# An antibody Fv against a secreted gammaproteobacterial protein

A loop tyrosine, flanked in sequence by acidic residues, marked the site on this target, a secreted protein from Gammaproteobacteria. All structures described here were predicted, and every judgment of binding was drawn from them without measurement.

Target sequence: MHKLFLLKSIAILLVFSPQSYAHFPLMNCYYEEANVTCQAGYSDGSSAIDYVVKMYDYEDNLIAKATTDKASKATFSHPNQDFYLIFDAGHESPVEVDIVEIKKR

Starting Fv: VH: EVQLVESGAEVKKPGSSVKVSCKASGYTFNNVAIHWVRQAPGQGLEWMGGIIPIYDYAYYAQKFQGRVTITADESTSTAYMELSSLRSEDTAVYYCARAVGQYKGIYDVWGQGTTVTVSS VL: QSALTQPASVSGSLGQSVTISCTGTSSDTRFGLTVSWYQQHPGKAPNLMIYENNRASGVSNRFSGSKSGNTASLTISGLQAEDEADYYCSSRTGFYRFVFGGGTKLTVL

Co-folded model of the target and the binder:
Amino acid sequence: MHKLFLLKSIAILLVFSPQSYAHFPLMNCYYEEANVTCQAGYSDGSSAIDYVVKMYDYEDNLIAKATTDKASKATFSHPNQDFYLIFDAGHESPVEVDIVEIKKR
Amino acid sequence: EVQLVESGAEVKKPGSSVKVSCKASGYTFNNVAIHWVRQAPGQGLEWMGGIIPIYDYAYYAQKFQGRVTITADESTSTAYMELSSLRSEDTAVYYCARAVGQYKGIYDVWGQGTTVTVSS
Amino acid sequence: QSALTQPASVSGSLGQSVTISCTGTSSDTRFGLTVSWYQQHPGKAPNLMIYENNRASGVSNRFSGSKSGNTASLTISGLQAEDEADYYCSSRTGFYRFVFGGGTKLTVL
């Protein structure tokens, strides 16, 4: 939470939202043709642009990564193995999506 | 009340296999993972693997890969662990446990344990 | 097989407090750092006491968990005779990889 520079009076705590408190990362992944597409974002509806989403195999080796675009989407070719995806926004616990959660859109 | 009830004690010869059952009640069986944990006499707890019944997906500790098969039967709300090529060091109590918080491995309910003795 | 280090034994007198440590060898930021604690009396299955610094349902408020850096701690205050048991920490070490600490025997004097 950023400190307010205005008056310390509670009666003046205006429309300012505590950005860090309701702001935790989310990600939804789905199959799109031959691809796995992940849409990253935050609980307050804000975008996750230019973040690296990482794909790992079940031996925890990195097998791919992709950067979210201006629509907050990262796209992967479907690998020929089981995998999971990690979105780490850097200030909260990373978001994990396993292959078993992924469905067609 | 959530319960896990395991099958009875077993005495096995080296080289054979054992299959332990774990019957669940009091919750929606398919929605929660079941893990298997063993404890050799006088020793600590050792994680063996688990299964997510709704996905029919099993996963194993590297040490047991190739010797353990974990399965689940939704129609009877029962999970199974089969350990093959038994050795004397496989003598242990085998527990099933419900693992809540998918992927987190939080074991909130445990079976009573199944004693497996491997001797010639 | 354990990547979690616990003291082999701890002791305390009735009514006092003890702390049991659980130290990991490294942290993998992919999964978050979570530790759960289990109590085991002789001949019985383990019972969940603490998960992610929360008490499990029905667990006395004499039990609490905390974490600092790479070490988790279980603190038991107001020691009672029935607290004499083995205590295990558990953590996740990979997406589908889990471990227990070696266990700590608590003796109540």

Binder residues carry the prefix HC (heavy chain) or LC (light chain), and unprefixed residues belong to the target. Numbering is sequential along each chain.

The site combined carboxylates (Asp60, Glu96, Asp98, Glu101) with tyrosines (Tyr56, Tyr58, Tyr84). The starting Fv met it through CDR-H2, CDR-H3, CDR-L1 and CDR-L3, and served as the first running best.

1. This design combined HC Tyr103→Pro, LC Thr29→Val and LC Tyr96→His. HC Tyr103 had lain against Asp98 and hydrogen-bonded to Glu101, LC Thr29 had grazed Pro94, and LC Tyr96 had touched Tyr58 and hydrogen-bonded to Asp98. Applied to the running best, the replacements were predicted to disfavor binding strongly. No reliable pose emerged, perhaps because two hydrogen bonds to carboxylates were removed together.

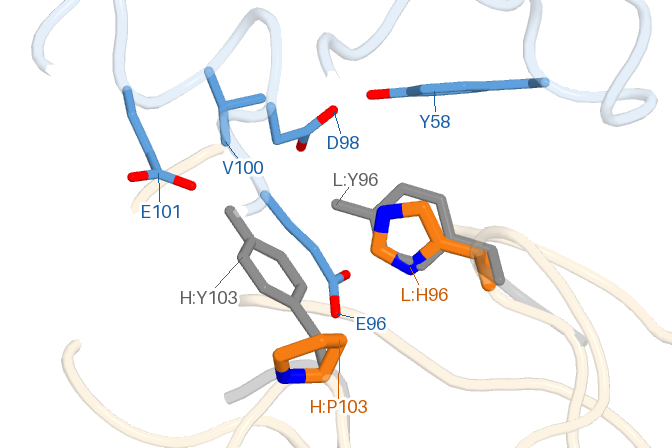
HC Tyr103→Pro and LC Tyr96→His overlaid on the earlier pose, with old side chains gray, new ones orange, and target residues including Tyr58, Asp98 and Glu101 blue. These views use one predicted model apiece and draw its polar contacts as dashes; the discussion ignores those that don't recur across predictions.

2. HC Tyr57→Lys and HC Tyr59→Leu altered CDR-H2, where the first tyrosine had rested on Tyr58 and the second had no lasting contact. The mutant was expected to bind far more avidly and became the running best. HC Lys57 kept the packing and added a hydrogen bond to Tyr58, HC Leu59 stayed unengaged, and LC Phe31 moved from Tyr84 to Asp60. A positive charge plausibly suited this acidic surface, although the lysine was not tested alone.

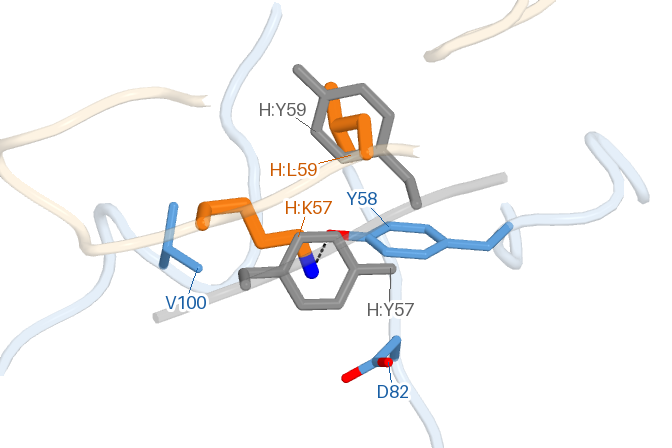
HC Tyr57→Lys and HC Tyr59→Leu with Tyr58, Asp82 and Val100.

3. LC Arg30→Ile came with LC Gly94→Tyr. The CDR-L1 arginine had lain against Tyr56, Asp60 and Ile86, hydrogen-bonding to Tyr84 and the Asp60 backbone, while the glycine had skimmed Asp60. The pair amounted to a large predicted downgrade, with no dependable pose. Isoleucine could not supply those hydrogen bonds, and the tyrosine may have crowded Asp60.

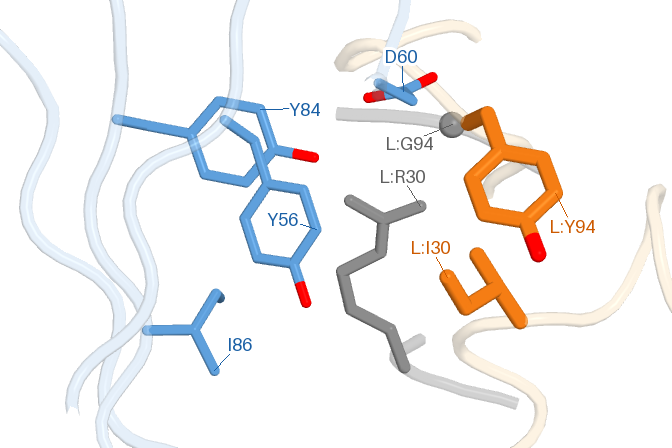
LC Arg30→Ile and LC Gly94→Tyr overlaid on the earlier pose, with Tyr56, Asp60, Tyr84 and Ile86.

4. LC Arg30→Lys changed the same arginine, and LC Phe95→Asp replaced a CDR-L3 residue that had contacted Tyr84 and Asp98 and bonded through its backbone to Asp60. The model expected binding to fall steeply and could not place the Fv with confidence. Aspartate probably met repulsion from the nearby carboxylates, while lysine kept the charge but lacked arginine's broad, flat hydrogen-bonding group.

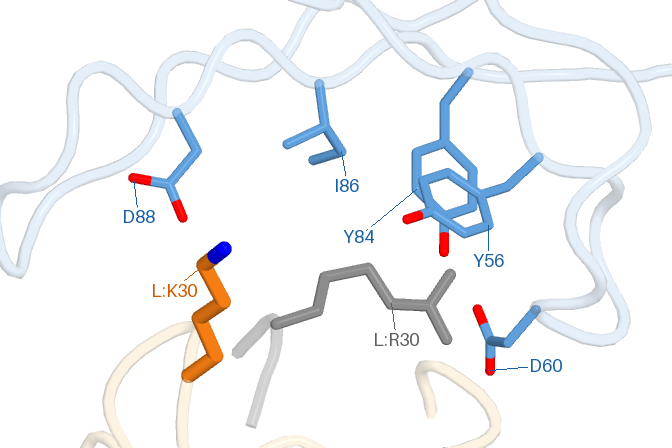
LC Arg30→Lys overlaid on the earlier pose, with Tyr56, Asp60, Tyr84 and Ile86.

5. HC Asp56→Gly, at a position without steady contact, accompanied LC Tyr96→His, where the tyrosine had leaned on Tyr58. By the model's reckoning, the variant was a weaker binder than the running best. The histidine still touched Tyr58, but the pose shifted and HC Lys57 left Tyr58 for a salt bridge with Asp82. That exchange may have been costly, and either replacement could have caused it.

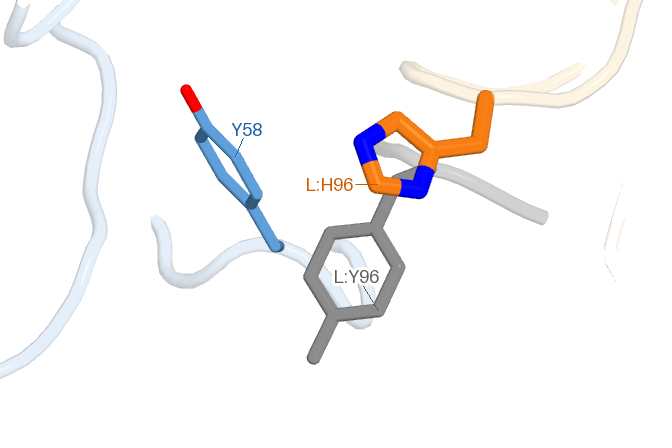
LC Tyr96→His with Tyr58.

6. HC Tyr55→Arg and LC Phe95→Leu removed two rings, the first from Val100 and Glu101, the second from Tyr84 and Asp98. The computed interface was likely far worse than that of the running best, and its geometry was uncertain. Added positive charge and a smaller hydrophobe apparently could not make up for the aromatic packing.

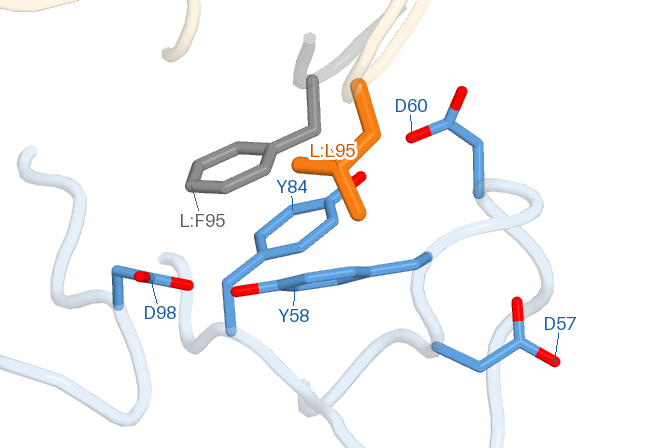
LC Phe95→Leu overlaid on the earlier pose, with Tyr58, Asp60, Tyr84 and Asp98.

7. HC Lys57→Tyr returned the lysine bonded to Tyr58 to its starting identity, and HC Ala99→Gly trimmed a CDR-H3 residue with no stable contact. Together they were predicted to disfavor binding strongly, and no trustworthy pose resulted. This was consistent with a useful lysine, though glycine may also have loosened CDR-H3.

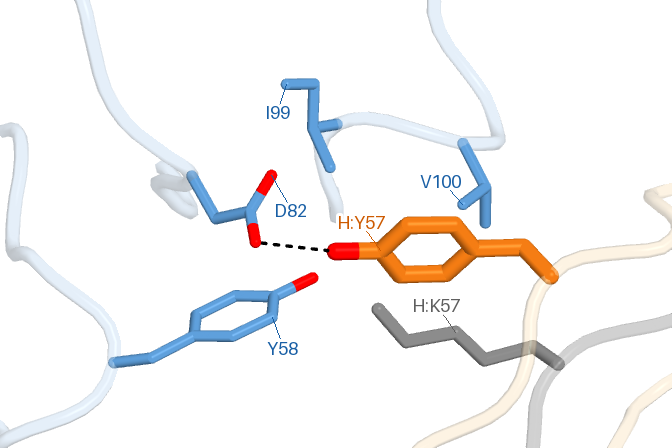
HC Lys57→Tyr with Tyr58, Asp82, Ile99 and Val100.

8. LC Arg30→Tyr and LC Arg92→Tyr replaced the arginine bonded to Asp60 and Tyr84 and another salt-bridged to Glu96. The mutant was expected to bind far less avidly than the running best. Its placement was unresolved, but neutral rings were presumably poor substitutes for two cations facing an acidic surface.

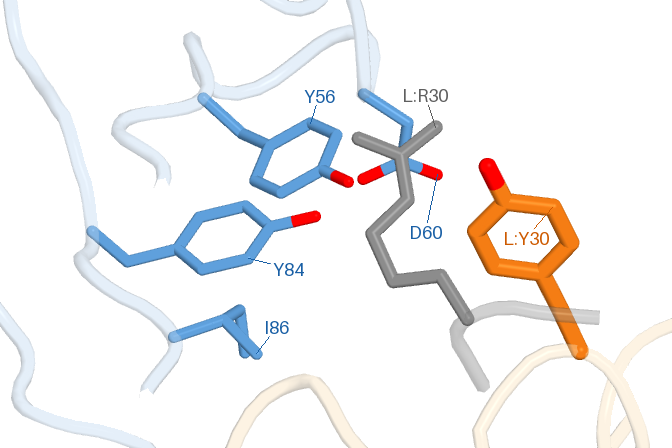
LC Arg30→Tyr with Tyr56, Asp60, Tyr84 and Ile86.

9. HC Asp56→Gly, HC Leu59→Tyr and LC Phe98→Tyr changed three residues that had lacked persistent target contacts. The set was a predicted upgrade and became the running best. In a shifted pose, the restored HC Tyr59 lay against Tyr58 and hydrogen-bonded to it and to Asp98, while the other two remained unengaged. HC Lys57 lost its hydrogen bond to Tyr58, and LC Tyr96 its packing there. The new bonds, or the removal of a negative charge, may have outweighed these losses. The presence of HC Gly56 here also cast suspicion on the histidine in design 5.

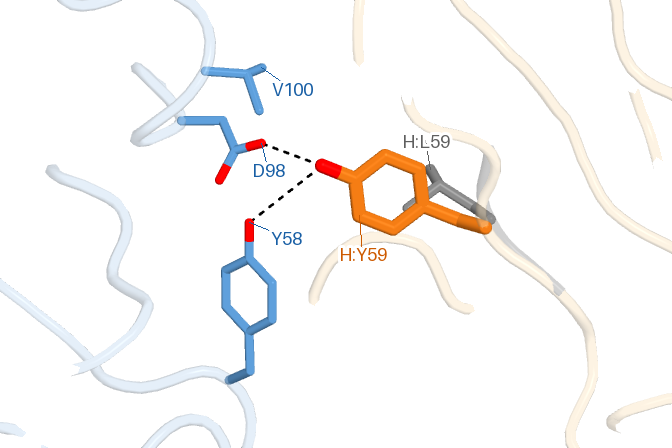
HC Leu59→Tyr with Tyr58, Asp98 and Val100, the old binder overlaid on the new pose.

10. HC Tyr103→Asn was paired with LC Gly94→His. The tyrosine had spanned Glu96, Asp98 and Glu101, hydrogen-bonding to the last, and the glycine had brushed Asp60. The model expected binding to fall sharply and found no convincing pose. Asparagine was probably too short to cover that stretch, and LC position 94 may again have lacked room for a ring.

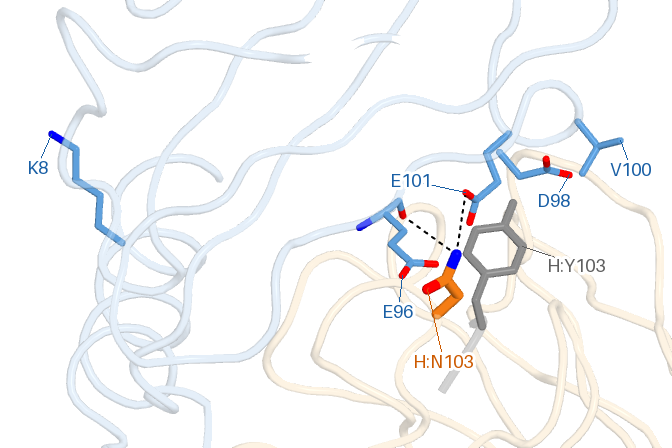
HC Tyr103→Asn with Glu96, Asp98 and Glu101.

11. HC Asn31→Leu and LC Arg97→Phe replaced a CDR-H1 residue touching Leu7 and a CDR-L3 residue salt-bridged to Asp60. By the model's reckoning, this was a far weaker binder. The leucine found no steady partner, and the phenylalanine only grazed Tyr58. As the pose moved, LC Tyr96 took over from HC Tyr59 in packing against Tyr58 and bonding to Asp98, and LC Phe95 traded Tyr58 for Glu96. The lost salt bridge was a plausible cause, though it was not isolated.

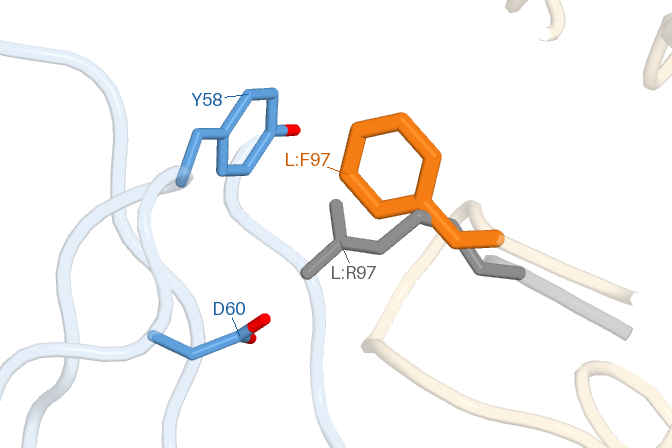
LC Arg97→Phe with Tyr58 and Asp60.

12. HC Gln102→Arg joined LC Leu33→Phe and LC Thr34→Tyr. The glutamine had touched Lys8 and hydrogen-bonded to Glu101; both LC residues had skimmed Ser93, and the leucine Glu92 as well. The modelled interface was likely far worse than that of the running best. Yet in the altered pose, HC Arg102 formed a salt bridge with Glu101, LC Arg30 formed one with Asp60, and LC Tyr34 rested on Ser93. LC Phe33 had no lasting contact, and LC Phe31 left Asp60 for Tyr84 and Glu96. These contacts did not explain the decline.

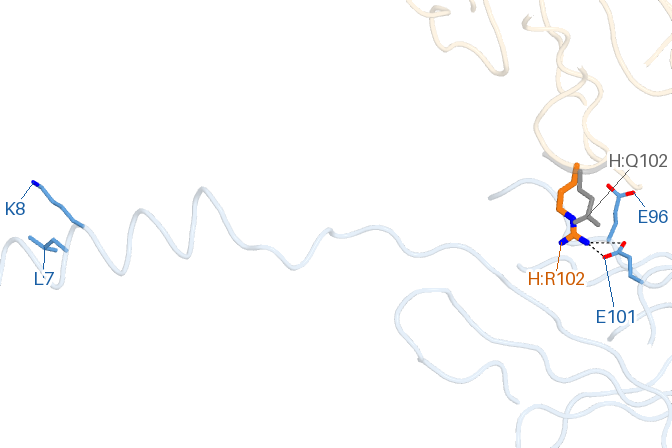
HC Gln102→Arg with Leu7, Lys8, Glu96 and Glu101.

13. HC Val32→Tyr enlarged a CDR-H1 residue with no steady partner, and HC Gln102→Leu replaced the glutamine contacting Lys8 and Glu101. The replacements were predicted to favor binding and were carried into the running best. Neither new side chain engaged the target steadily. The pose shifted, with the same exchanges at HC Tyr59, LC Phe95 and LC Tyr96 as in design 11, so those alone could not explain the gain. An indirect effect on loop shape was possible.

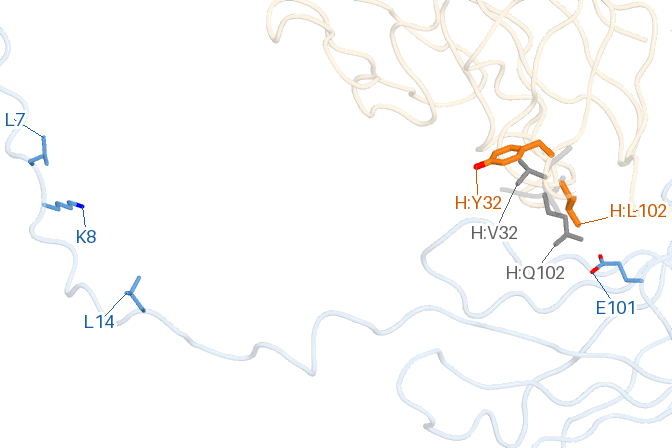
HC Gln102→Leu and HC Val32→Tyr with Leu7, Lys8, Leu14 and Glu101.

14. This design combined HC Tyr55→Asn, HC Leu102→Ser and LC Arg92→Tyr. The tyrosine had covered Val100 and Glu101, the leucine had been unengaged, and the arginine had paired with Glu96. The result was a large predicted downgrade without a reliable pose. Lost ring packing and a lost salt bridge were the likelier causes, echoing designs 6 and 8.

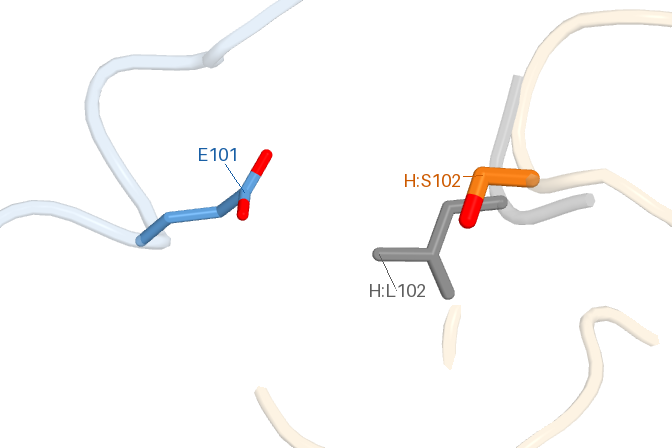
HC Leu102→Ser overlaid on the earlier pose, with Glu101.

15. LC Phe95→Tyr and LC Tyr96→Pro changed adjacent rings. The first had lain against Tyr84, Glu96 and Asp98, and the second against Tyr58 and Asp98, hydrogen-bonding to the latter. The model expected binding to fall greatly and left the pose uncertain. Proline removed a ring and may have bent CDR-L3, disturbing the neighbouring backbone bond to Asp60; the added hydroxyl could not be judged separately.

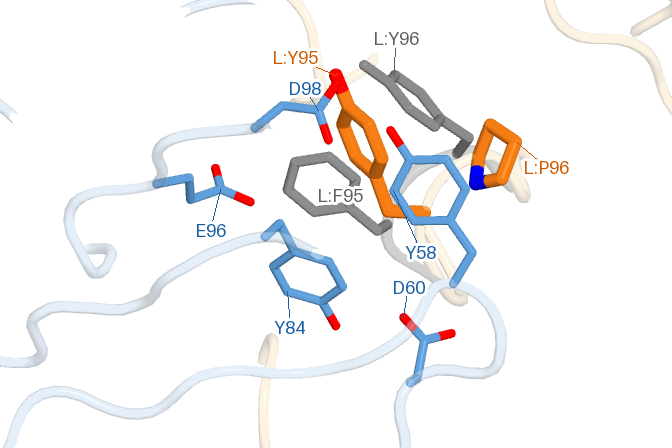
LC Phe95→Tyr and LC Tyr96→Pro overlaid on the earlier pose, with Tyr58, Asp60, Tyr84, Glu96 and Asp98.

Design 13 ranked best overall, with a confidently modelled interface and far better predicted binding than the start. It carried HC Val32→Tyr, HC Asp56→Gly, HC Tyr57→Lys, HC Gln102→Leu and LC Phe98→Tyr.

Final Fv: VH: EVQLVESGAEVKKPGSSVKVSCKASGYTFNNYAIHWVRQAPGQGLEWMGGIIPIYGKAYYAQKFQGRVTITADESTSTAYMELSSLRSEDTAVYYCARAVGLYKGIYDVWGQGTTVTVSS VL: QSALTQPASVSGSLGQSVTISCTGTSSDTRFGLTVSWYQQHPGKAPNLMIYENNRASGVSNRFSGSKSGNTASLTISGLQAEDEADYYCSSRTGFYRYVFGGGTKLTVL

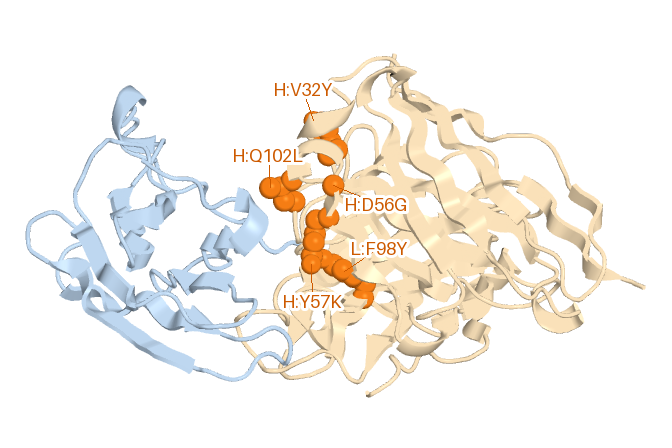
The final complex, with the target pale blue, the binder pale orange and side chains that differ from the start as orange spheres.

For this target, the predictions favored well-placed cations among aromatic rings. The cations were LC Arg30 at Tyr84 and the Asp60 backbone, LC Arg92 at Glu96, LC Arg97 at Asp60, and HC Lys57 across Tyr58 and Val100. The main rings were HC Tyr55 at Val100 and Glu101, LC Phe95 at Tyr84, Glu96 and Asp98, and HC Tyr103 and LC Tyr96, which combined packing with hydrogen bonds to Glu101 and Asp98, respectively.

The predictions disfavored designs that removed those cations, exchanged those rings for smaller or nonaromatic residues, or put bulk at LC Gly94, and extra salt bridges did not guarantee a gain. Because replacements always came in groups, each single-position preference remained an inference.